# Fitting a helical minibinder to an HMA domain-containing protein

A phenylalanine sits in a surface loop of this target, an HMA domain-containing protein from Bacteroidota, offering a flat, oily ring among polar and charged neighbors. Here a 93-residue minibinder was varied against that target. Each candidate carried one or two mutations and was compared with the template, the best design up to that point. All structures and binding effects described here came from computer prediction, with no laboratory measurement behind them.

The target sequence: MKNYLLCFLLFSLISCNSTYDKNAKGLNNLLQNFNTSIPSEDHLYIIIPTFSCLGCVQKALIRLNDLLTETDKPNITIVYQKIDIDLSPFTHKATLYCDSDYSIDRLPFSVANLTFIKTKKGKINEIQSVNIENIDQVVSPGIIFEIRKSD

The starting binder: EEDDEEEERKKEELEMLIEEFKDLAKKIEEVLERIKELKEEKKKIEEGGDPNDPETEKKIKELEEEIRITRRRMKRGSKRMAEILEQILERLQ

Computed backbone of the complex, before any changes:
């Protein structure tokens, strides 16, 4: 009678897979508030919670805007909470979602500051907090090359 | 000349961190006041609501969830504030 040992092993395997899928499921739950989901194409999500550094956000957005042209249709979505930042330069360069219901704070991973989330094939490939020390490295020409290749 | 440029960069970074610290302190204060408001609203419904009305229990549960989420926001803001303070102190060495 070894059914319990086998069940325990199966639960362990399911738990490991569930851990990796948990973050993508959480992001999809957030995106459902906006009637969308993580696409199969490579995508960049820029998450701007209320407690983000204003200077860091401004610098990152200015640098990103300088890397984009109006003819570029990059796969970028910006999800922002109440913050004193002008997002109007991005109305035609990114999809903008206002998180008025604080769904960012329900995510299963920590988003306390400006965060870049890269997705591939509907899964999260990278979650990267952006701060004063890494902003020039994170917001670089390579990021545009990565998301354009998804066509 | 290169020393002057690096010193100016360090000054700008420190000023940005100080302004961020001040901004976080104001935002945390707002979150604490929001928690207080939610707790008082919950208490009013608990004391004055019809205990036989299922809408009363629904409203209480909704407020409990909002309090939980708002406390999570405060904890995240406090952690961010501590991180900024550490970065400020490192730059003052």
């Amino acid at each position: 009678m070894k059914n319990y040992l086998l069940c325990f092993l199966l639960f362990s395997l399911i738990s490991c897979n569930s851990t990796y899928d948990k973050n993508a499921k959480g992001l999809n739950n957030l995106l459902q508030n906006f009637n969308t989901s993580i696409p199969s194409e490579d995508h960049l999500y820029i998450i701007i919670p209320t407690f983000s550094c204003l200077g860091c956000v401004q610098k990152a957005l200015i640098r990103l805007n300088d890397l984009l042209t109006e003819t570029d249709k990059p796969n970028i979505t910006i999800v922002y909470q109440k913050i004193d930042i002008d997002l109007s330069p991005f109305t035609h360069k990114a999809t903008l979602y206002c998180d008025s219901d604080y769904s960012i704070d329900r995510l299963p991973f920590s988003v306390a500051n400006l965060t870049f989330i890269k997705t591939k094939k509907g899964k999260i490939n990278e979650i990267q907090s952006v701060n004063i020390e890494n902003i020039d490295q994170v917001v670089s020409p390579g990021i545009i090359f990565e998301i354009r290749k998804s066509d | 000349e290169e020393d002057d440029e690096e010193e100016e960069r360090k000054k700008e970074e420190l000023e940005m961190l100080i302004e961020e610290f001040k901004d976080l302190a104001k935002k945390i204060e707002e979150v604490l006041e929001r928690i207080k408001e939610l707790k008082e609203e919950k208490k009013k419904i608990e004391e004055g609501g019809d205990p036989n009305d299922p809408e009363t229990e629904k409203k209480i549960k909704e407020l409990e969830e909002e309090i939980r989420i708002t406390r999570r926001r405060m904890k995240r803001g406090s952690k961010r504030m501590a991180e900024i303070l550490e970065q400020i102190l490192e730059r003052l060495q």

1. R73K/R80Q replaced two arginines on the binder's second helix. The starting design could not be placed reliably on the target, so neither had known contacts. The pair was predicted to impair binding. The candidate's placement was just as uncertain, leaving no structural explanation.

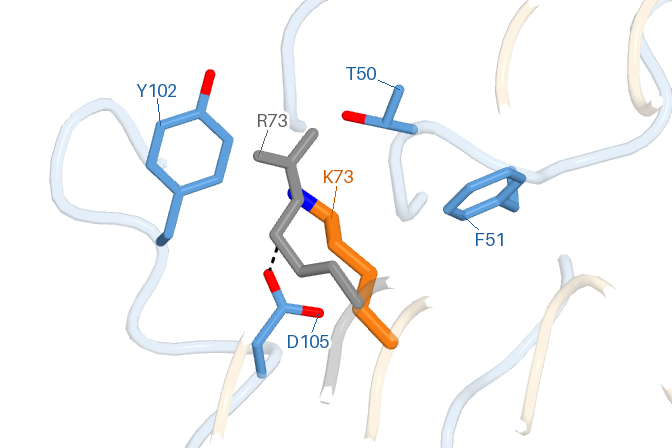
R73K near target Thr50, Phe51, Tyr102 and Asp105, with the old side chain in gray, the new one in orange and target residues in blue. Each close-up shows one of several predicted models, with close polar atoms joined by dashes; the text follows the consensus of the predictions, so the two can differ.

2. E20R/R73E reversed a charge on each binder helix, at positions with no established partners. Predicted affinity was lower. The model again found no convincing arrangement, and the two reversals could not be judged separately.

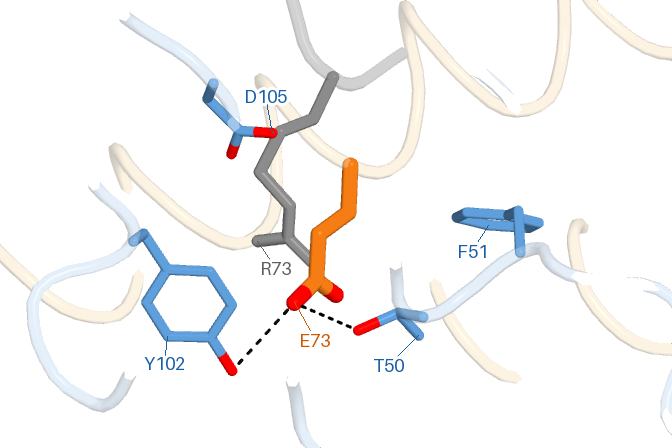
R73E with target Thr50, Phe51, Tyr102 and Asp105.

3. K27V exchanged a long, positive lysine on the binder's first helix, its contacts unknown, for a short, branched hydrocarbon. This was predicted to be deleterious. The binder still had no dependable position, so there were no contacts to say why.

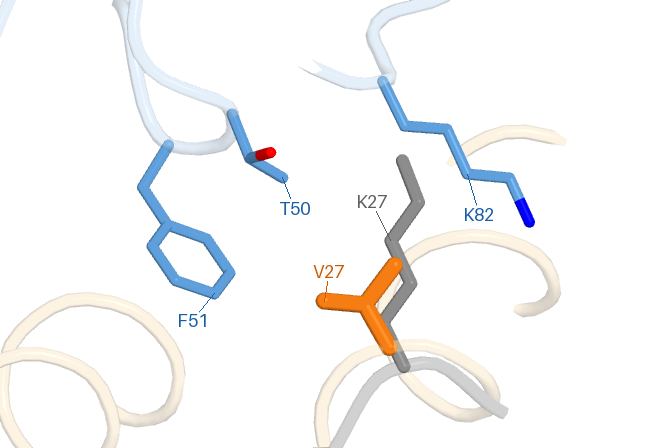
K27V with target Thr50, Phe51 and Lys82, the old binder overlaid on the new pose.

4. E13L/R76V made one charged residue on each helix hydrophobic, neither having an identifiable target partner. The combination was predicted to be roughly neutral, and the docking remained unresolved. The starting design stayed the template.

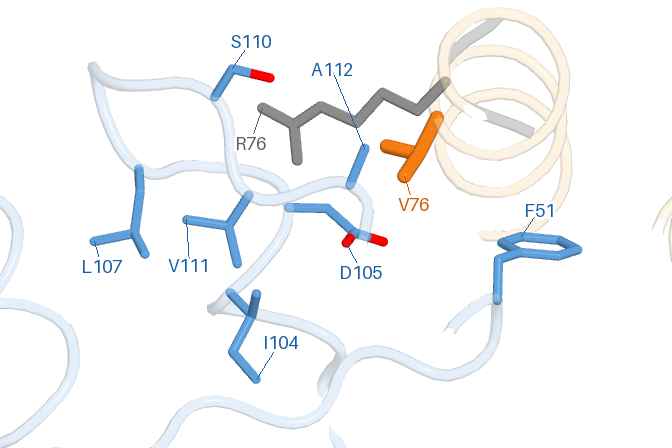
R76V with target Phe51, Asp105, Val111, Ala112 and nearby residues.

5. K27N returned to the binder's unplaced Lys27, this time with a small, neutral amide. The mutation was predicted to improve binding, and the candidate became the template. The binder now docked convincingly, with Asn27 against the target's Phe51. Because valine had not helped, shortening the side chain or removing its charge was apparently not enough. A compact polar group may suit a loop where the ring sits beside exposed backbone.

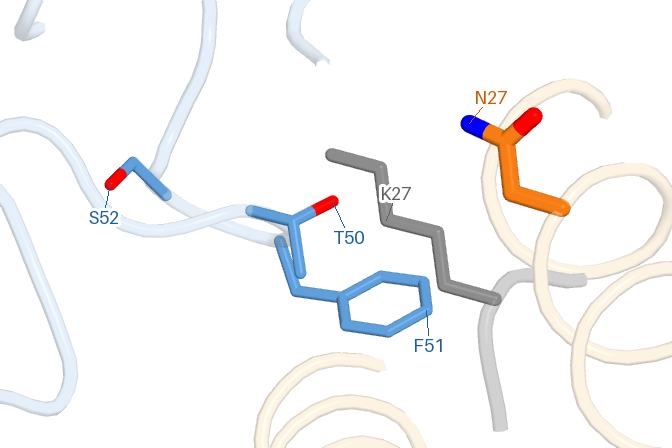
K27N with target Thr50, Phe51 and Ser52.

6. R73H altered a second-helix arginine that rested against the target's Tyr102 and Asp105. Predicted affinity was higher, and the mutation was kept. His73 retained both neighbors, reached target Phe51 and formed a hydrogen bond with Asp105. Nearby, binder Thr70 gained contact with Tyr102, while binder Arg76 moved its hydrogen bond from the backbone of target Thr50 to that of Val111. Histidine probably fitted because it combines a flat ring for aromatic neighbors with a nitrogen that can donate to a carboxylate, a combination the earlier lysine and glutamate lacked.

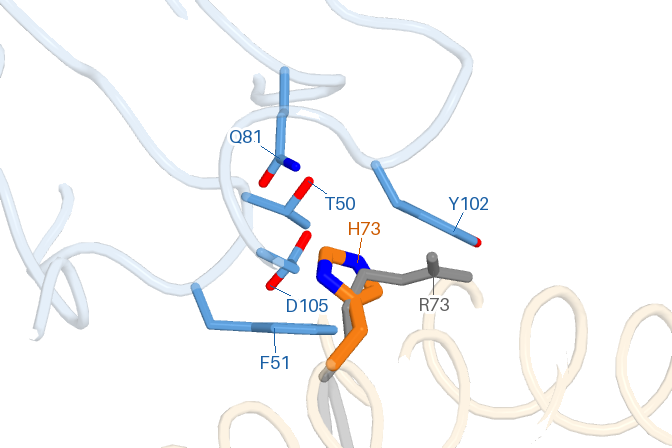
R73H with target Thr50, Phe51, Gln81, Tyr102 and Asp105.

7. I69N/E83Q changed two second-helix residues. Ile69 lay against the target's Asp105 and Arg106, whereas Glu83 had no consistent partner. The pair was expected to reduce affinity sharply, and the model could no longer place the binder reliably. Losing the isoleucine's packing was a plausible cause, although this candidate alone could not separate the mutations.

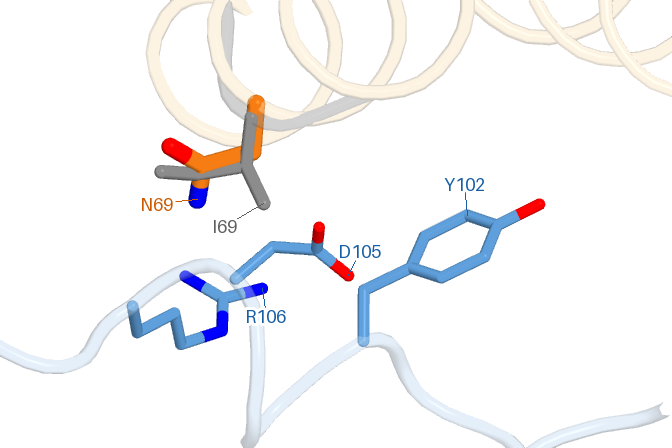
I69N with target Tyr102, Asp105 and Arg106, the variant overlaid on the earlier design's pose.

8. G77Y/R80W put two large aromatics on the second helix. Gly77 had only grazed target Phe51, and Arg80 had leaned on Phe51 and Cys53. Predicted affinity was far lower, with no well-defined complex. The rings may have crowded the target loop, since a glycine can mark a spot with little spare room, but either mutation could have been responsible.

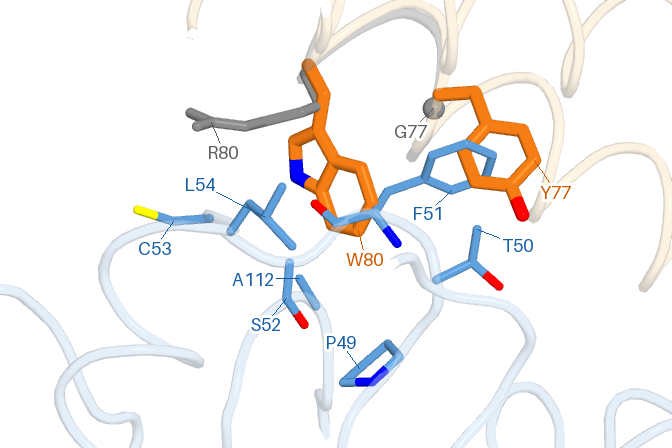
G77Y/R80W with the target stretch from Pro49 to Leu54 and Ala112, the variant overlaid on the earlier design's pose.

9. E20D removed one methylene from a first-helix glutamate that touched the target's Leu54. It was predicted to impair binding severely. Asp20 met target Cys53 instead, and the binder shifted. Its Met16 picked up target Gly55 and Ile132, and its Asp23 reached Leu54, but its Glu30 lost a salt bridge to target Lys82 and its Ile69 left Asp105 and Arg106. The charge had not changed, so the glutamate's reach probably helped hold the binder in register.

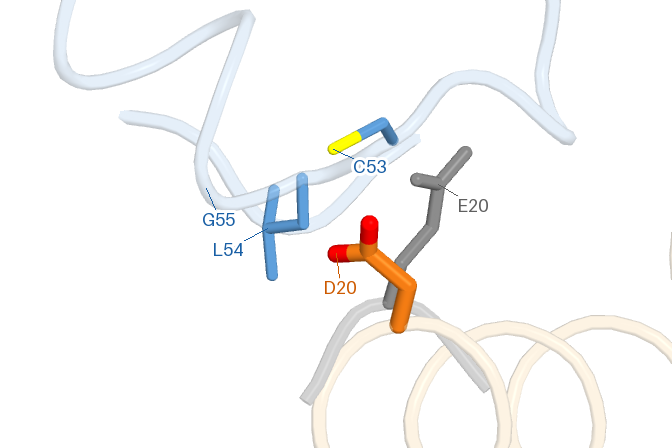
E20D with target Cys53, Leu54 and Gly55, the old binder overlaid on the new pose.

10. R76V, now on its own, replaced a second-helix arginine that made a salt bridge with target Asp105 and a hydrogen bond to the backbone of Val111. The change was predicted to be deleterious. Val76 touched target Phe51 and Asp105 but could make neither polar interaction. The binder moved, gaining first-helix contacts while its Ile69 lost its packing and its Arg72 lost a hydrogen bond to the Asp105 backbone. The same mutation may have looked harmless in candidate 4 because there was no settled interface to disturb.

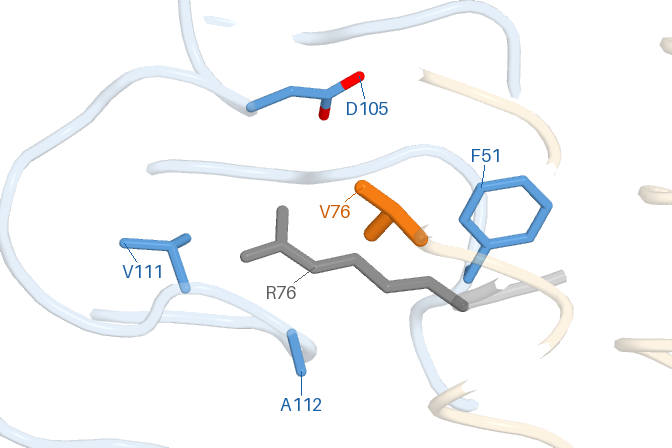
R76V with target Phe51, Asp105, Val111 and Ala112.

11. V31Y/R80K enlarged a first-helix valine that brushed target Tyr102 and swapped the arginine lying on target Phe51 and Cys53 for lysine. Together they were expected to reduce affinity greatly. No reliable docking survived. The tyrosine's bulk or the loss of arginine's flat guanidinium group might each have contributed.

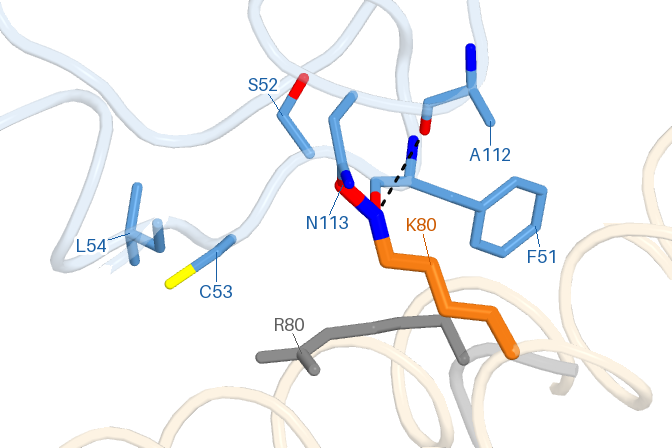
R80K with target Phe51, Ser52, Cys53, Leu54, Ala112 and Asn113.

12. L24S turned a first-helix leucine that contacted target Phe51 into a small, polar serine. This was expected to enhance affinity, and the candidate became the template. Ser24 still touched Phe51, so the contacts did not explain the gain. Leucine may simply have been a little too large for the space beside the ring.

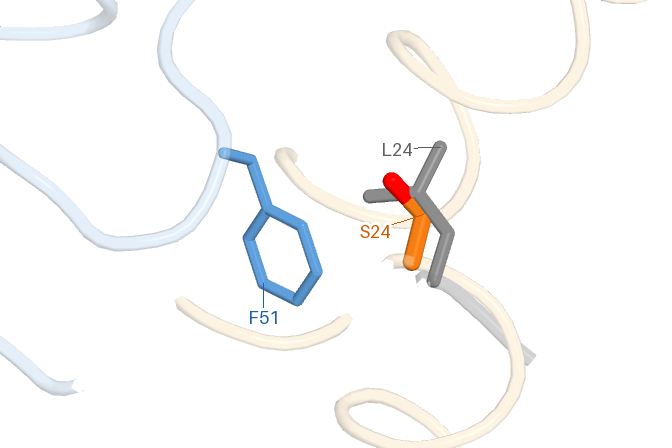
L24S with target Phe51.

13. V31Y was next tried alone, at the binder valine that made only glancing contact with target Tyr102. Predicted affinity was much lower, and the binder again lost its defined position. The tyrosine was therefore damaging by itself and could have accounted for candidate 11. A light contact need not mean an empty pocket, and here there was probably no room for a ring.

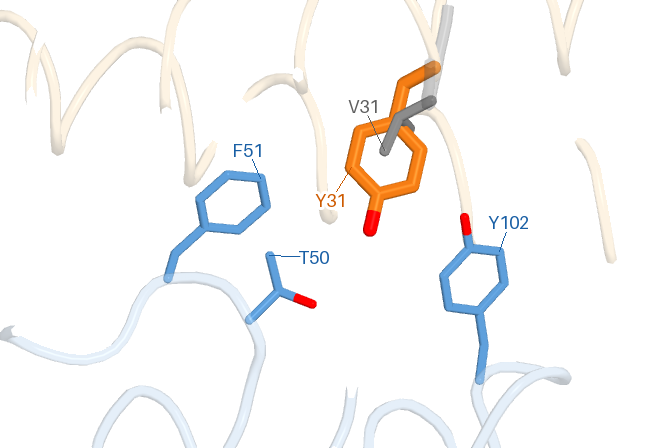
V31Y with target Thr50, Phe51 and Tyr102, the variant overlaid on the earlier design's pose.

14. D23Q/T70V changed a first-helix aspartate at the fringe of target Asp84 and a second-helix threonine resting on target Tyr102. The pair was predicted to be beneficial, and both mutations were carried forward. Val70 kept the Tyr102 contact, while Gln23 had no persistent partner in this model. Valine has nearly threonine's shape with a methyl in place of the hydroxyl, which may suit an aromatic neighbor, and glutamine may have relieved repulsion between two aspartates. Neither was tested alone.

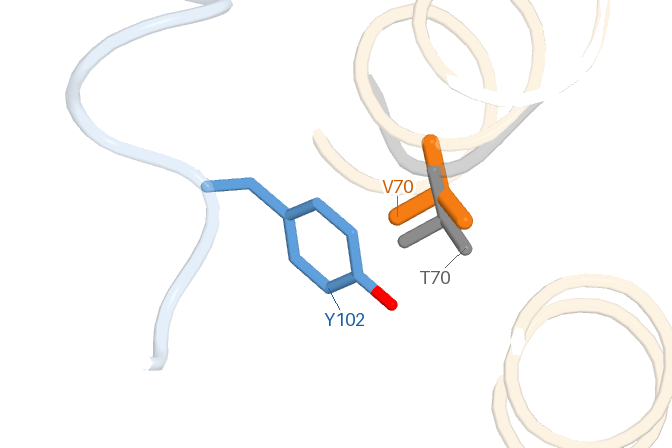
T70V with target Tyr102.

15. I69N, without its earlier companion, placed an amide where the binder's isoleucine lay across target Asp105 and Arg106. It was predicted to impair binding strongly. Asn69 kept only the Arg106 contact, and binder Arg76 lost its packing against target Ala112. This mutation could thus explain much of candidate 7. Charged residues have hydrocarbon stems, and isoleucine probably covered these better than asparagine could.

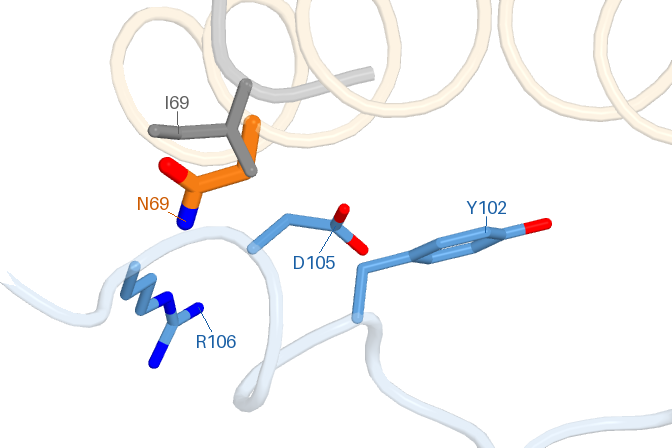
I69N with target Tyr102, Asp105 and Arg106.

16. N27Y/R80Q altered both helices where they met the same target loop. Binder Asn27 had touched Thr50 and Phe51, and binder Arg80 had touched Phe51 and Cys53. The expected drop in affinity was large, and the model found no trustworthy arrangement. Tyrosine may have overfilled the space that suited asparagine, though the loss of Arg80 could also have mattered.

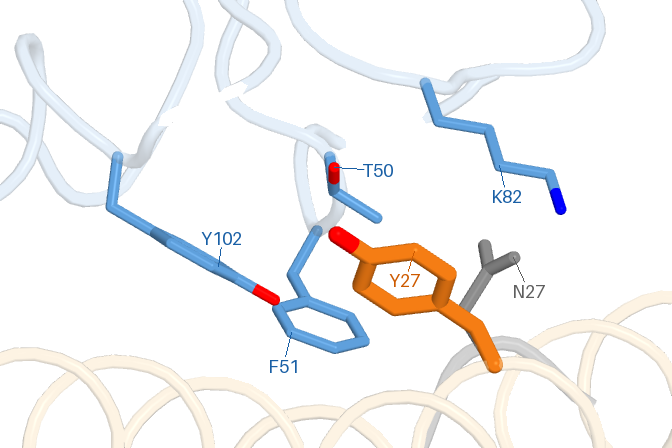
N27Y with target Thr50, Phe51, Lys82 and Tyr102.

17. M16F/S24V changed two first-helix residues, a methionine just within reach of target Gln58 and the serine against target Phe51. The combination was predicted to improve binding and became the template. Phe16 spread over Leu54, Gly55 and Gln58 on a target helix, and Val24 stayed on Phe51. Glycine's lack of a side chain may have left a shallow platform for the ring, while valine perhaps added hydrophobic surface without leucine's length. The credit could not be divided between them.

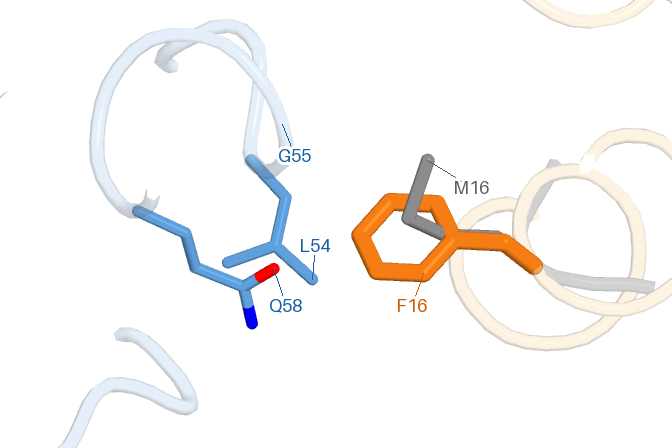
M16F with target Leu54, Gly55 and Gln58.

18. E20A/R76L made two charged binder residues nonpolar. Glu20 had packed against target Leu54 and hydrogen-bonded to its backbone. Arg76 had paired with target Asp105, bonded to the Val111 backbone and touched Ala112. Predicted affinity fell steeply. Ala20 contacted target Cys53 and Leu76 contacted Asp105, with the polar bonds gone. The binder slid, moving its Phe16 from target Leu54 and Gln58 toward Ile132 and pulling its Ile69 off Asp105. As in candidates 9 and 10, these long side chains seemed to set the binder's position.

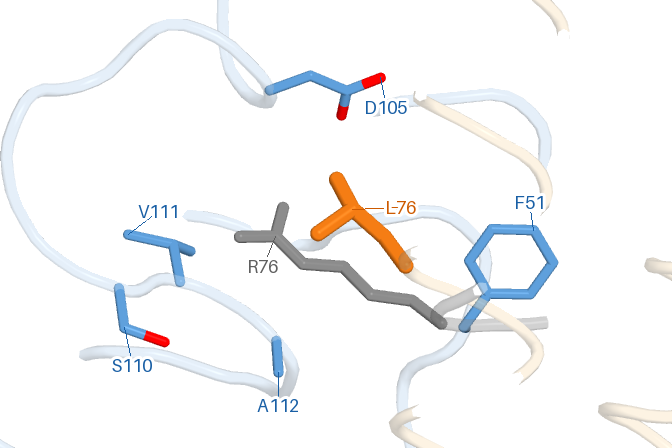
R76L with target Phe51, Asp105, Ser110, Val111 and Ala112.

Candidate 17 was the best design overall. It differed from the start by M16F/D23Q/L24V/K27N/T70V/R73H, its predicted affinity was far higher, and its interface was modelled with confidence.

The final binder: EEDDEEEERKKEELEFLIEEFKQVAKNIEEVLERIKELKEEKKKIEEGGDPNDPETEKKIKELEEEIRIVRRHMKRGSKRMAEILEQILERLQ

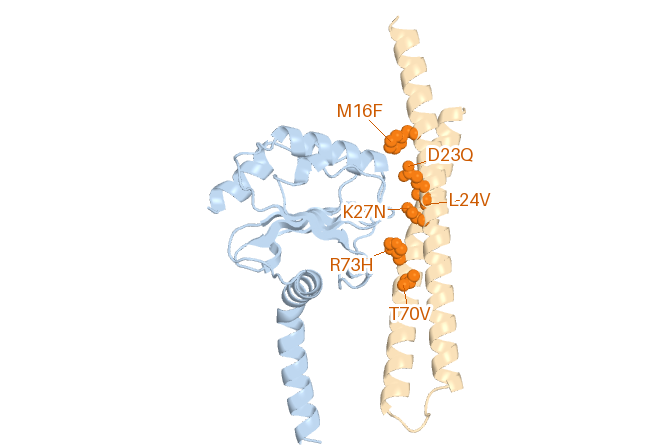
The final complex, with the target in pale blue, the binder in pale orange and side chains that differ from the start as orange spheres.

For this target, the predictions favor a binder that surrounds Phe51 with closely fitted side chains. In the final model these were the binder's Val24, Asn27, Ile28, His73 and Arg80. Position 24 appears to prefer something smaller than leucine, position 27 a compact amide, and position 73 a ring that can also hydrogen-bond to target Asp105. Every candidate that replaced Arg80 had lower predicted affinity, although none changed it alone.

Around that center, the predictions favor long, charged anchors: binder Glu20 reaching the backbone of target Leu54, and binder Arg76 linking target Asp105 with the Val111 backbone. They also favor hydrophobic cover from binder Ile69 over target Asp105 and Arg106. With less certainty, since they arrived in pairs, they support an aromatic at binder position 16 over target Gly55 and a valine at 70 against target Tyr102. Further support in the final model came from binder Gln23, now hydrogen-bonded to target Asp84, along with Glu30 on target Lys82, Arg34 on Tyr102 and Arg72 on the Asp105 backbone.

The changes to avoid, by these predictions, are shortening the anchors or making them nonpolar, putting a small polar residue at binder position 69, and placing a large ring at 31. Bulky aromatics at 27, 77 and 80 also look risky, though they were only tried alongside other mutations.